This target is a NifU family protein from an Actinomycetota bacterium, and the sequence shown may be one domain of it. Proteins of this family are best known for helping to assemble iron–sulfur clusters.

The target sequence: MTPEPSPTGLDAGLDAVRVFLGPDGADVTPTGWDPASGRLALRLELAGAECPECVIPQPMLGELMLGAIAEHAPEVQGVDLDDPRETDPAFTGH

The site combines oily and acidic features. Asp24, Glu53, Cys54 and Met60 of the target sit in helices, while Ile56 and Pro57 lie in a loop. The binder is a nanobody, a single antibody domain that usually relies on three loops, CDR1 to CDR3. Its residues are numbered sequentially along the chain.

The starting nanobody: QVQLVESGGGLVQAEGSLRLSCLVSGDVSNMLLMGWYRQAPGKQREFVARIYGDGRIEYADSVRGRFTISKDNSKKTLYLQMGSLQPEDTAVYYCRLFANGSYWGQGTQVTVSS

The predicted pose of the binder on its target:
Amino acid sequence: MTPEPSPTGLDAGLDAVRVFLGPDGADVTPTGWDPASGRLALRLELAGAECPECVIPQPMLGELMLGAIAEHAPEVQGVDLDDPRETDPAFTGH
Amino acid sequence: QVQLVESGGGLVQAEGSLRLSCLVSGDVSNMLLMGWYRQAPGKQREFVARIYGDGRIEYADSVRGRFTISKDNSKKTLYLQMGSLQPEDTAVYYCRLFANGSYWGQGTQVTVSS
Repeated sequence: MTPEPSPTGLDAGLDAVRVFLGPDGADVTPTGWDPASGRLALRLELAGAECPECVIPQPMLGELMLGAIAEHAPEVQGVDLDDPRETDPAFTGH
Repeated sequence: QVQLVESGGGLVQAEGSLRLSCLVSGDVSNMLLMGWYRQAPGKQREFVARIYGDGRIEYADSVRGRFTISKDNSKKTLYLQMGSLQPEDTAVYYCRLFANGSYWGQGTQVTVSS
């Protein structure tokens, strides 16, 4: 957790995102919150996913996350997603 | 509730063609993303093709130029036209939908003989 309190309703927002992640064994973890900018940092967890490419692709996942989270935590204005499929060589299986 | 039913699979010789269909039934709204995946025995499921609600299309490199994804929103049907089939395309092909939830079909077998 950041030193600042998380937005009220964040847990409900994350649960709404997990409806689309859980069936594939994926999850999401909040990694930071900046109340001044309204930016929420999240990490996509793929360790439990046997098919990482089956998990919702970017940019659809980012739009889904923001929409679902902001419905429950309106102070969230944007999401910064750490998606290993785009940044981590272990998941970029070229 | 929501069901996805694939059809059109079968046995075909190499260089042949097949057309897969996926019918979406049930109470579904806001179809955000539909796609095809496949799984060969003993291998992990892999992405084949997807089409977004706005019409953008993506293909896996292994099928680009040989397969064509399309949809008919009025019939709630997703299609995969598969051409120049090779034995390596042998798999169970699955339809996937992201809408008011995340849904998989039960799969249809495609077997390409050499």

In its modelled complex, CDR1 places Leu32 against the target's Met60 and Leu33 against Pro57. In CDR2, Arg50 rests on Pro57, and Tyr52 covers Pro57 and Met60. In CDR3, Arg96 forms a salt bridge with Asp24, and its side chain hydrogen-bonds to the backbone of Cys54, while Phe98 meets Ile56. The framework helps too: Tyr37, Arg45 and Trp104 touch Cys54, and Phe47 lies on Glu53 and bonds to it through its own backbone. One blemish is binder Glu46, which sits near the like-charged Glu53.

Every structure and every effect on binding described here is a computer prediction; none has been measured in a laboratory.

## Two neighbours in CDR1

What happens if both CDR1 leucines become aromatic, Leu32→Tyr and Leu33→Phe? In the parent, Leu32 touches the target's Met60 and Leu33 touches Pro57.

The variant scores above the parent and takes its place, carrying both mutations forward. Tyr32 now reaches Leu64 as well as Met60, and Phe33 covers Met60 as well as Pro57. Binder Phe98, itself unchanged, also gains Met60 and Leu64. Larger side chains probably cover more of this oily surface, though the pair was tried together and neither mutation can claim the gain.

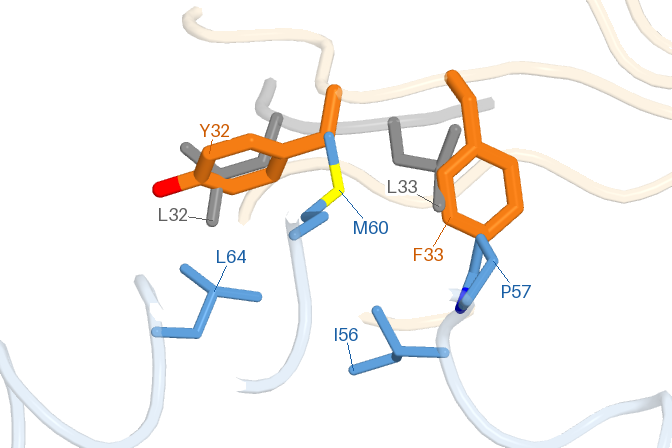
Leu32→Tyr and Leu33→Phe, with the old side chains in gray, the new ones in orange and the target's Ile56, Pro57, Met60 and Leu64 in blue. Dashes in these pictures mark polar contacts in a single prediction; the discussion ignores those that don't recur across predictions.

## A small residue in CDR3

Ser102 has no steady contact with the target in the parent. Does it matter, then, if Ser102→Ala removes its hydroxyl group?

It does: the mutation is predicted to be damaging, and the parent stays. Ala102 has no steady contact either, so the contacts don't explain the loss.

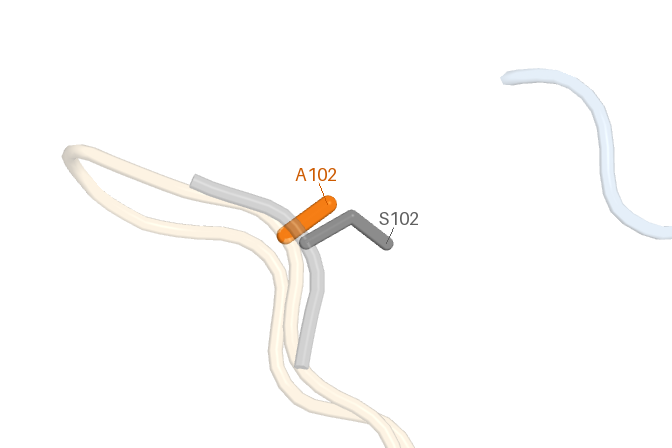
Ser102→Ala in CDR3, with no target residue close enough to be drawn.

## The charged residue of CDR3

Arg96 pairs with the target's Asp24 and hydrogen-bonds to the backbone of Cys54. Can a smaller, ring-shaped side chain do the same work after Arg96→His?

The variant scores far below the parent, which is kept. The model finds no dependable placement for His96. Histidine is shorter than arginine and mostly uncharged at neutral pH, so it is likely a poor partner for Asp24.

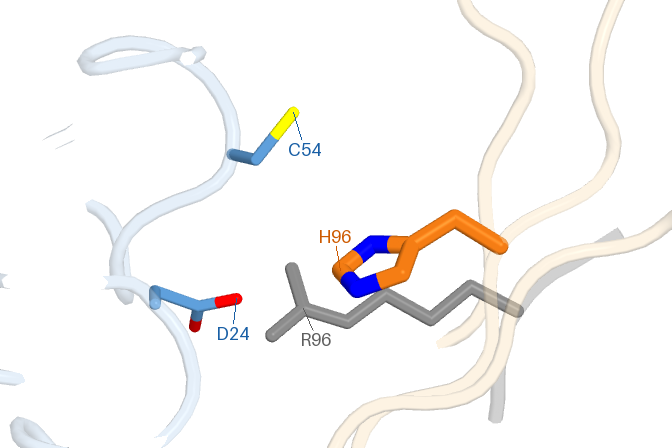
Arg96→His beside the target's Asp24 and Cys54.

## Three mutations across CDR1 and CDR3

Now consider Phe33→Leu, Arg96→Lys and Phe98→Ile together. The first restores the starting residue, the second keeps a positive charge, and the third exchanges an aromatic ring for a branched aliphatic chain. In the parent, Phe33 covers Pro57 and Met60, Arg96 holds Asp24 and the Cys54 backbone, and Phe98 touches Ile56, Met60 and Leu64. Is the slimmer set an improvement?

As a group, the mutations are predicted to be advantageous, and all three join the parent. Leu33 keeps both of its contacts, and Lys96 keeps the salt bridge and the hydrogen bond. Ile98 gives up Met60 and Leu64 but meets Phe20. Ser102 now touches Phe20 and Pro23, and Trp104 hydrogen-bonds to Asp24. In exchange, Tyr32 loses Leu64 and Tyr52 loses Pro57. The smaller side chains may let CDR3 settle differently, but the trial can't say which mutation matters most.

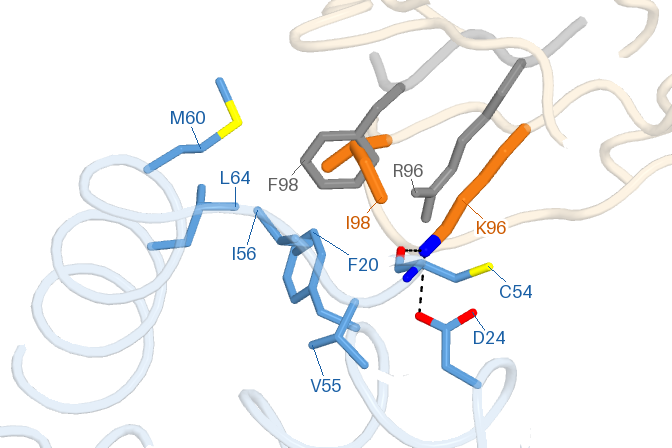
Phe98→Ile and Arg96→Lys near the target's Phe20, Asp24, Cys54, Val55, Ile56, Met60 and Leu64.

## A charge at position 33

Would a positive charge suit the middle of CDR1? Leu33→Lys tests this where leucine lies against the target's Pro57 and Met60.

The answer is a steep drop, so Leu33 remains in the parent. Lys33 has no reliable modelled position. A charged group is probably costly to bury against a proline and a methionine.

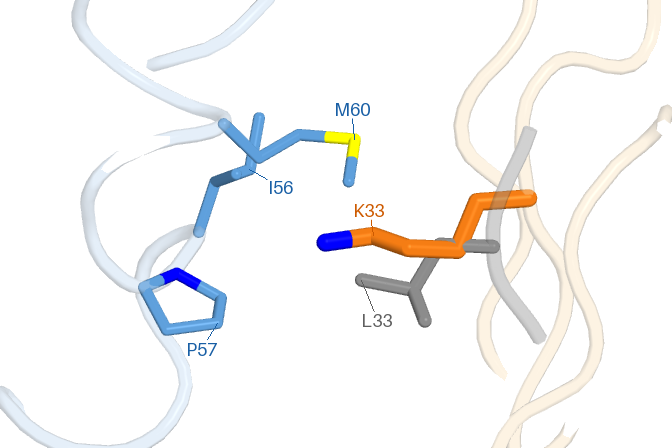
Leu33→Lys beside the target's Ile56, Pro57 and Met60.

## One mutation in each loop

Leu33→Phe returns, this time with Tyr52→Thr and Gly101→Asp. In the parent, Leu33 covers Pro57 and Met60, Tyr52 touches Met60, and Gly101 only grazes Val19 and Phe20. How does the trio fare?

It is predicted to be strongly damaging, and the parent is unchanged. None of the three new residues is placed with confidence. Threonine offers much less surface than tyrosine to cover Met60, which may contribute, but the mutations can't be separated.

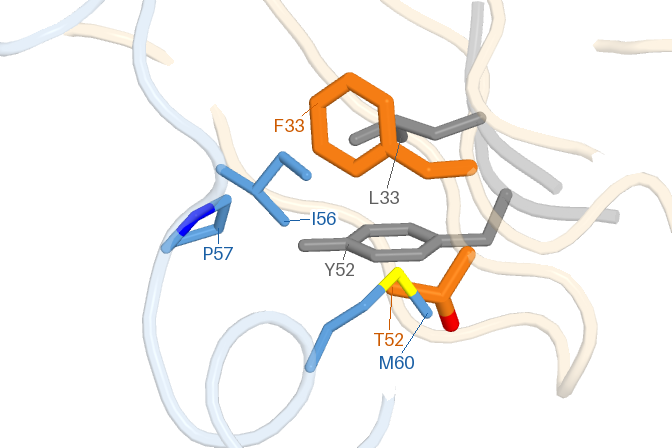
Leu33→Phe and Tyr52→Thr near the target's Ile56, Pro57 and Met60.

## CDR2 with the end of CDR3

Suppose Tyr52→Ser shrinks the CDR2 residue while Gly101→Arg and Ser102→Leu enlarge two in CDR3. The parent has Tyr52 on Met60, Gly101 skimming Val19 and Phe20, and Ser102 against Phe20 and Pro23. Does the exchange pay off?

The variant falls far below the parent and is set aside, with its new contacts left unresolved. Bulk near Phe20 may crowd a close fit, yet the loss of tyrosine could matter just as much.

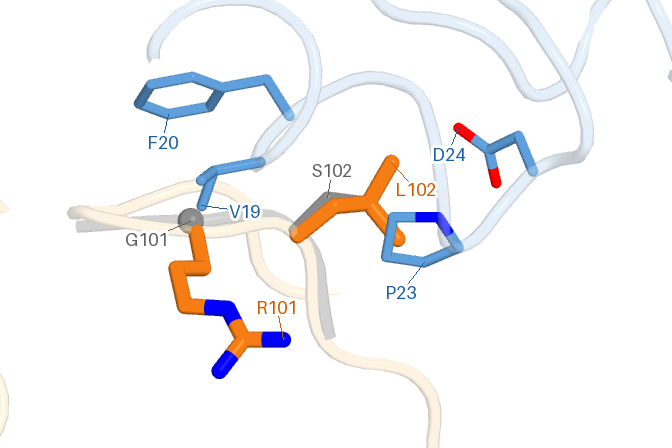
Ser102→Leu and Gly101→Arg, laid onto the earlier design's pose, near the target's Val19, Phe20, Pro23 and Asp24.

## Positions 32 and 102

Tyr32 makes only light contact with the target's Met60, while Ser102 sits on Phe20 and Pro23. What do Tyr32→Val and Ser102→Lys do together?

They cost a great deal in the prediction, and the parent holds. Neither new side chain gets a trustworthy position. Valine is shorter than tyrosine and lysine much longer than serine, so either change of size could be at fault.

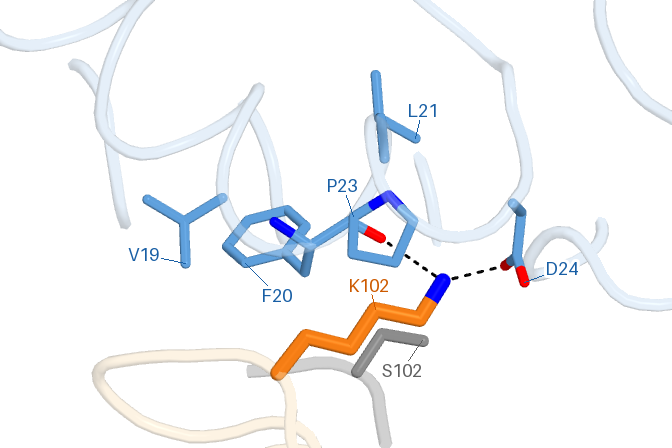
Ser102→Lys near the target's Val19, Phe20, Leu21, Pro23 and Asp24.

## One more mutation in each loop

Here Leu33→Phe is joined by Arg50→Met and Ala99→Glu. The parent's Leu33 touches Pro57 and Met60, Arg50 rests on Pro57, and Ala99 lightly brushes Phe20. Can the site accept an aromatic ring, a lost positive charge and a new negative one?

Not in this combination, which scores far lower than the parent and is dropped. The model gives no firm contacts for the new residues. Both charge changes make the binder more negative beside a target surface that already holds acids, a plausible but unproven cause.

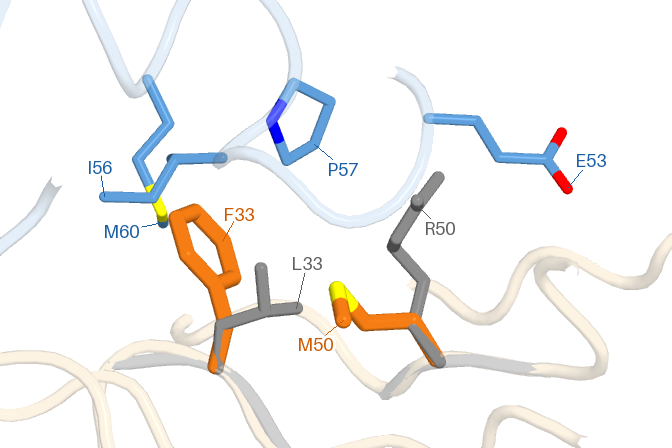
Leu33→Phe and Arg50→Met, laid onto the earlier design's pose, near the target's Glu53, Ile56, Pro57 and Met60.

## Positions 32, 96 and 102

Lys96 holds Asp24 by a salt bridge and reaches the Cys54 backbone. Tyr32 lightly meets Met60, and Ser102 touches Phe20 and Pro23. What if Tyr32→Ala, Lys96→Asn and Ser102→Leu arrive at once?

The group is predicted to be severely damaging, so the parent keeps all three residues. No secure arrangement emerges for the replacements. Asparagine has no charge and can't form the salt bridge to Asp24, a likely part of the problem, though not an isolated one.

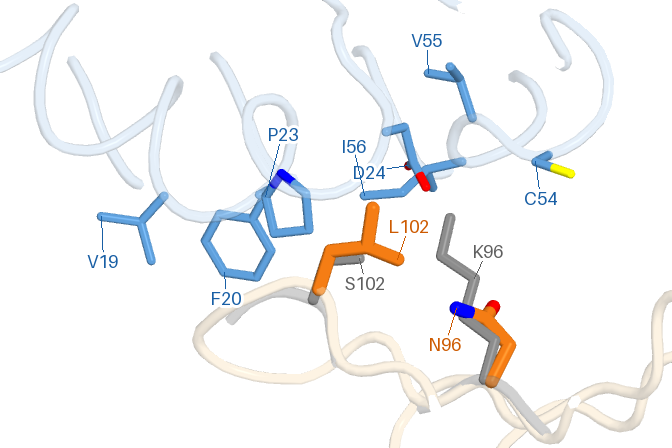
Ser102→Leu and Lys96→Asn, laid onto the earlier design's pose, near the target's Val19, Phe20, Pro23, Asp24, Cys54, Val55 and Ile56.

## Proline in CDR2

Tyr52 lies against the target's Met60. Can Tyr52→Pro, a single mutation to a compact, rigid residue, take over?

The variant scores far below the parent, and Tyr52 stays. Pro52 has no steady contact with the target. Elsewhere there are gains: Tyr32 reaches Leu64, Ser102 forms a backbone-to-backbone hydrogen bond with Val19, and the Trp104 side chain bonds to the backbone of Pro23. These evidently don't compensate, perhaps because the tyrosine ring's cover over Met60 is gone.

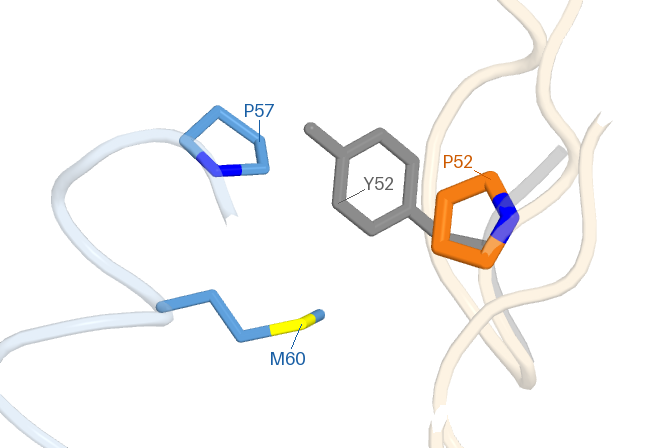
Tyr52→Pro beside the target's Pro57 and Met60.

## Glycine in, glycine out

Tyr32→Gly strips a side chain from CDR1, while Gly101→Ser adds a small one to CDR3. Tyr32 makes slight contact with Met60, and Gly101 skims Val19 and Phe20. Is this an even trade?

The prediction is heavily unfavorable, and the parent survives. Gly32 loses touch with the target, while Ser101 still grazes the same two residues. Arg50 gains a side-chain hydrogen bond to the Glu53 backbone, and Tyr52 regains Pro57. With no side chain, Gly32 can't cover Met60, which may explain part of the drop.

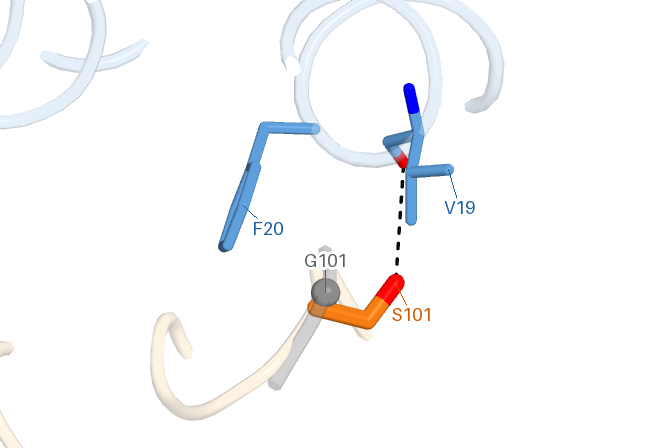
Gly101→Ser beside the target's Val19 and Phe20.

## Positions 52 and 102

Tyr52 covers Met60, and Ser102 nestles against Phe20 and Pro23. What follows from Tyr52→Ala with Ser102→Met, one side chain cut back and the other extended?

A large loss follows, and neither mutation is carried forward. Both new residues lack a dependable placement. Alanine has no ring to lay over Met60, but methionine's extra length could be equally to blame.

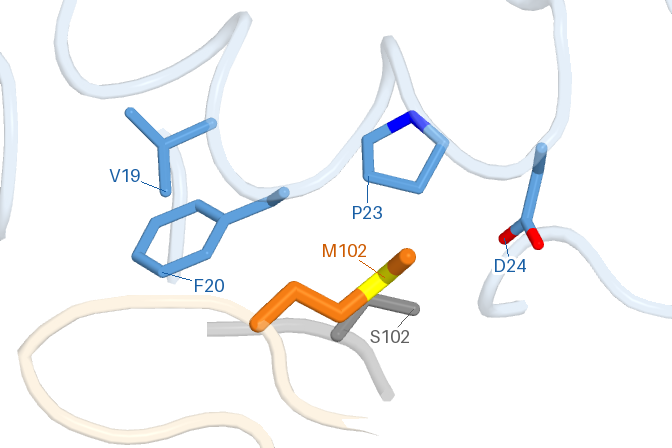
Ser102→Met near the target's Val19, Phe20, Pro23 and Asp24.

## Position 102 alone

Ser102→His comes without companions. Since serine touches the target's Phe20 and Pro23, might a ring do so too?

This mutation is predicted to be very damaging, and the parent keeps serine. His102 can't be placed reliably. Because nothing else changes, the loss belongs to this position, and histidine's greater size is a reasonable suspect.

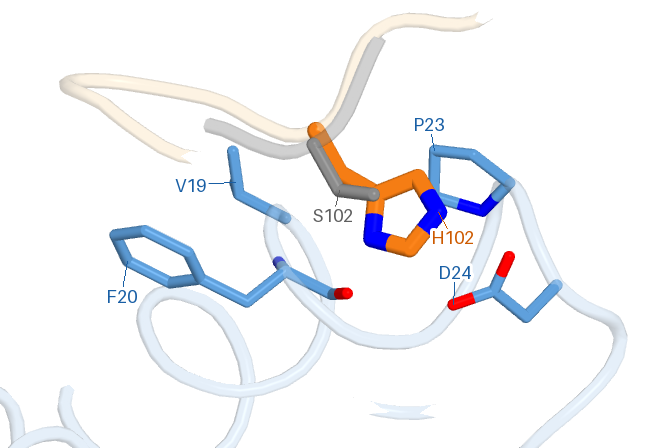
Ser102→His, laid onto the earlier design's pose, near the target's Val19, Phe20, Pro23 and Asp24.

## Position 32 alone

Tyr32 has only a light hold on Met60. Does Tyr32→Arg, long, flexible and positively charged, serve better or worse?

It scores above the parent, and Arg32 is carried forward. The new side chain lies on both Met60 and Leu64. Its length probably helps it span the two, with its carbon chain suited to oily neighbours. No salt bridge appears here, so charge pairing isn't the evident reason.

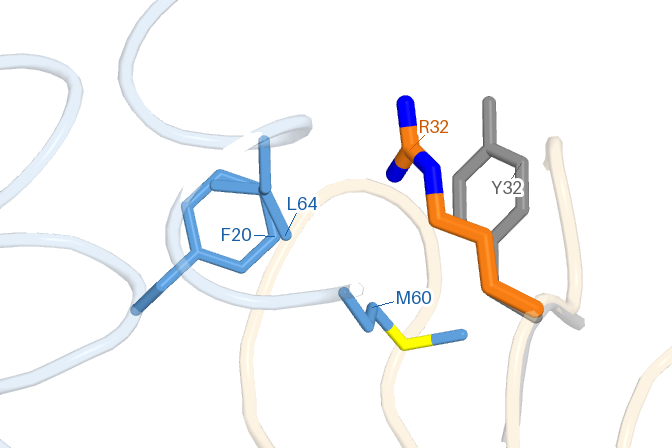
Tyr32→Arg near the target's Phe20, Met60 and Leu64.

## Positions 33 and 102

Leu33 covers Pro57 and Met60; Ser102 touches Phe20 and Pro23. Do Leu33→Trp and Ser102→Ile, both larger and oily, strengthen these contacts?

Together they send the score far down, and the parent remains. Neither residue has a settled modelled position. Greater bulk may not fit, though the pair doesn't show where.

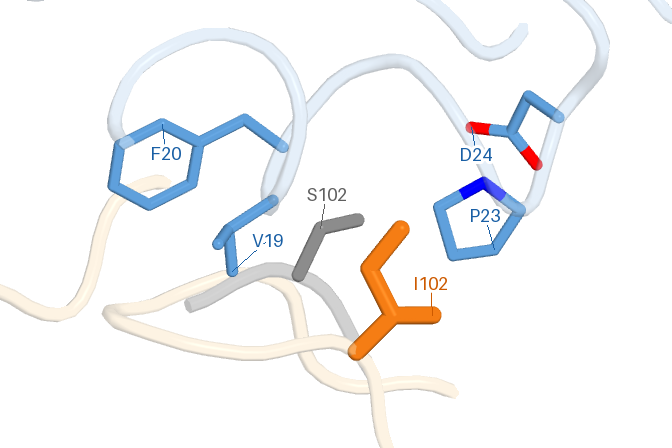
Ser102→Ile near the target's Val19, Phe20, Pro23 and Asp24.

## The final design

The overall best is the variant with Arg32, which is predicted to be far better than the start. It differs from the starting nanobody by Leu32→Arg, Arg96→Lys and Phe98→Ile; position 33 is leucine again.

The final sequence: QVQLVESGGGLVQAEGSLRLSCLVSGDVSNMRLMGWYRQAPGKQREFVARIYGDGRIEYADSVRGRFTISKDNSKKTLYLQMGSLQPEDTAVYYCKLIANGSYWGQGTQVTVSS

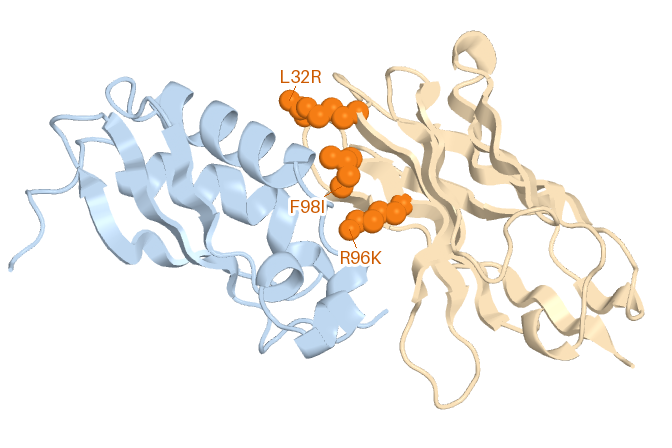
The whole final complex, with the target in pale blue, the binder in pale orange and the side chains that differ from the start as orange spheres.

## What this target wants from a binder

The predictions favor a positive charge at position 96, facing the target's Asp24. Arginine and lysine both make the salt bridge, histidine alone fails badly, and asparagine appears only in a failed group.

Around Pro57 and Met60, they favor a medium-sized oily residue at 33 and tyrosine at 52. Lysine at 33 and proline at 52 are each strongly unfavorable alone. Phenylalanine at 33 did well once, beside Tyr32, so its later failures in groups don't rule it out. At 32, a long side chain that reaches Met60 and Leu64 looks best; valine, alanine and glycine failed only alongside other mutations.

Near Phe20 and Pro23, serine at 102 is the safest choice. Alanine scored lower in an earlier parent and histidine much lower in a later one, while the larger oily residues and lysine were tested only in groups. Isoleucine at 98 suits Phe20 and Ile56, though it arrived with two other mutations. Glycine at 101 is best left alone, with less certainty, since its replacements always had company.

The framework also contributes. Tyr37, Gln44, Arg45, Phe47 and Trp104 touch the stretch from Glu50 to Cys54 in the final model, and Trp104 also bonds to Asp24. None of them was varied, so keeping them is the cautious course. Above all, the predictions advise against burying a charge beside Pro57 and Met60, or giving up the one that meets Asp24.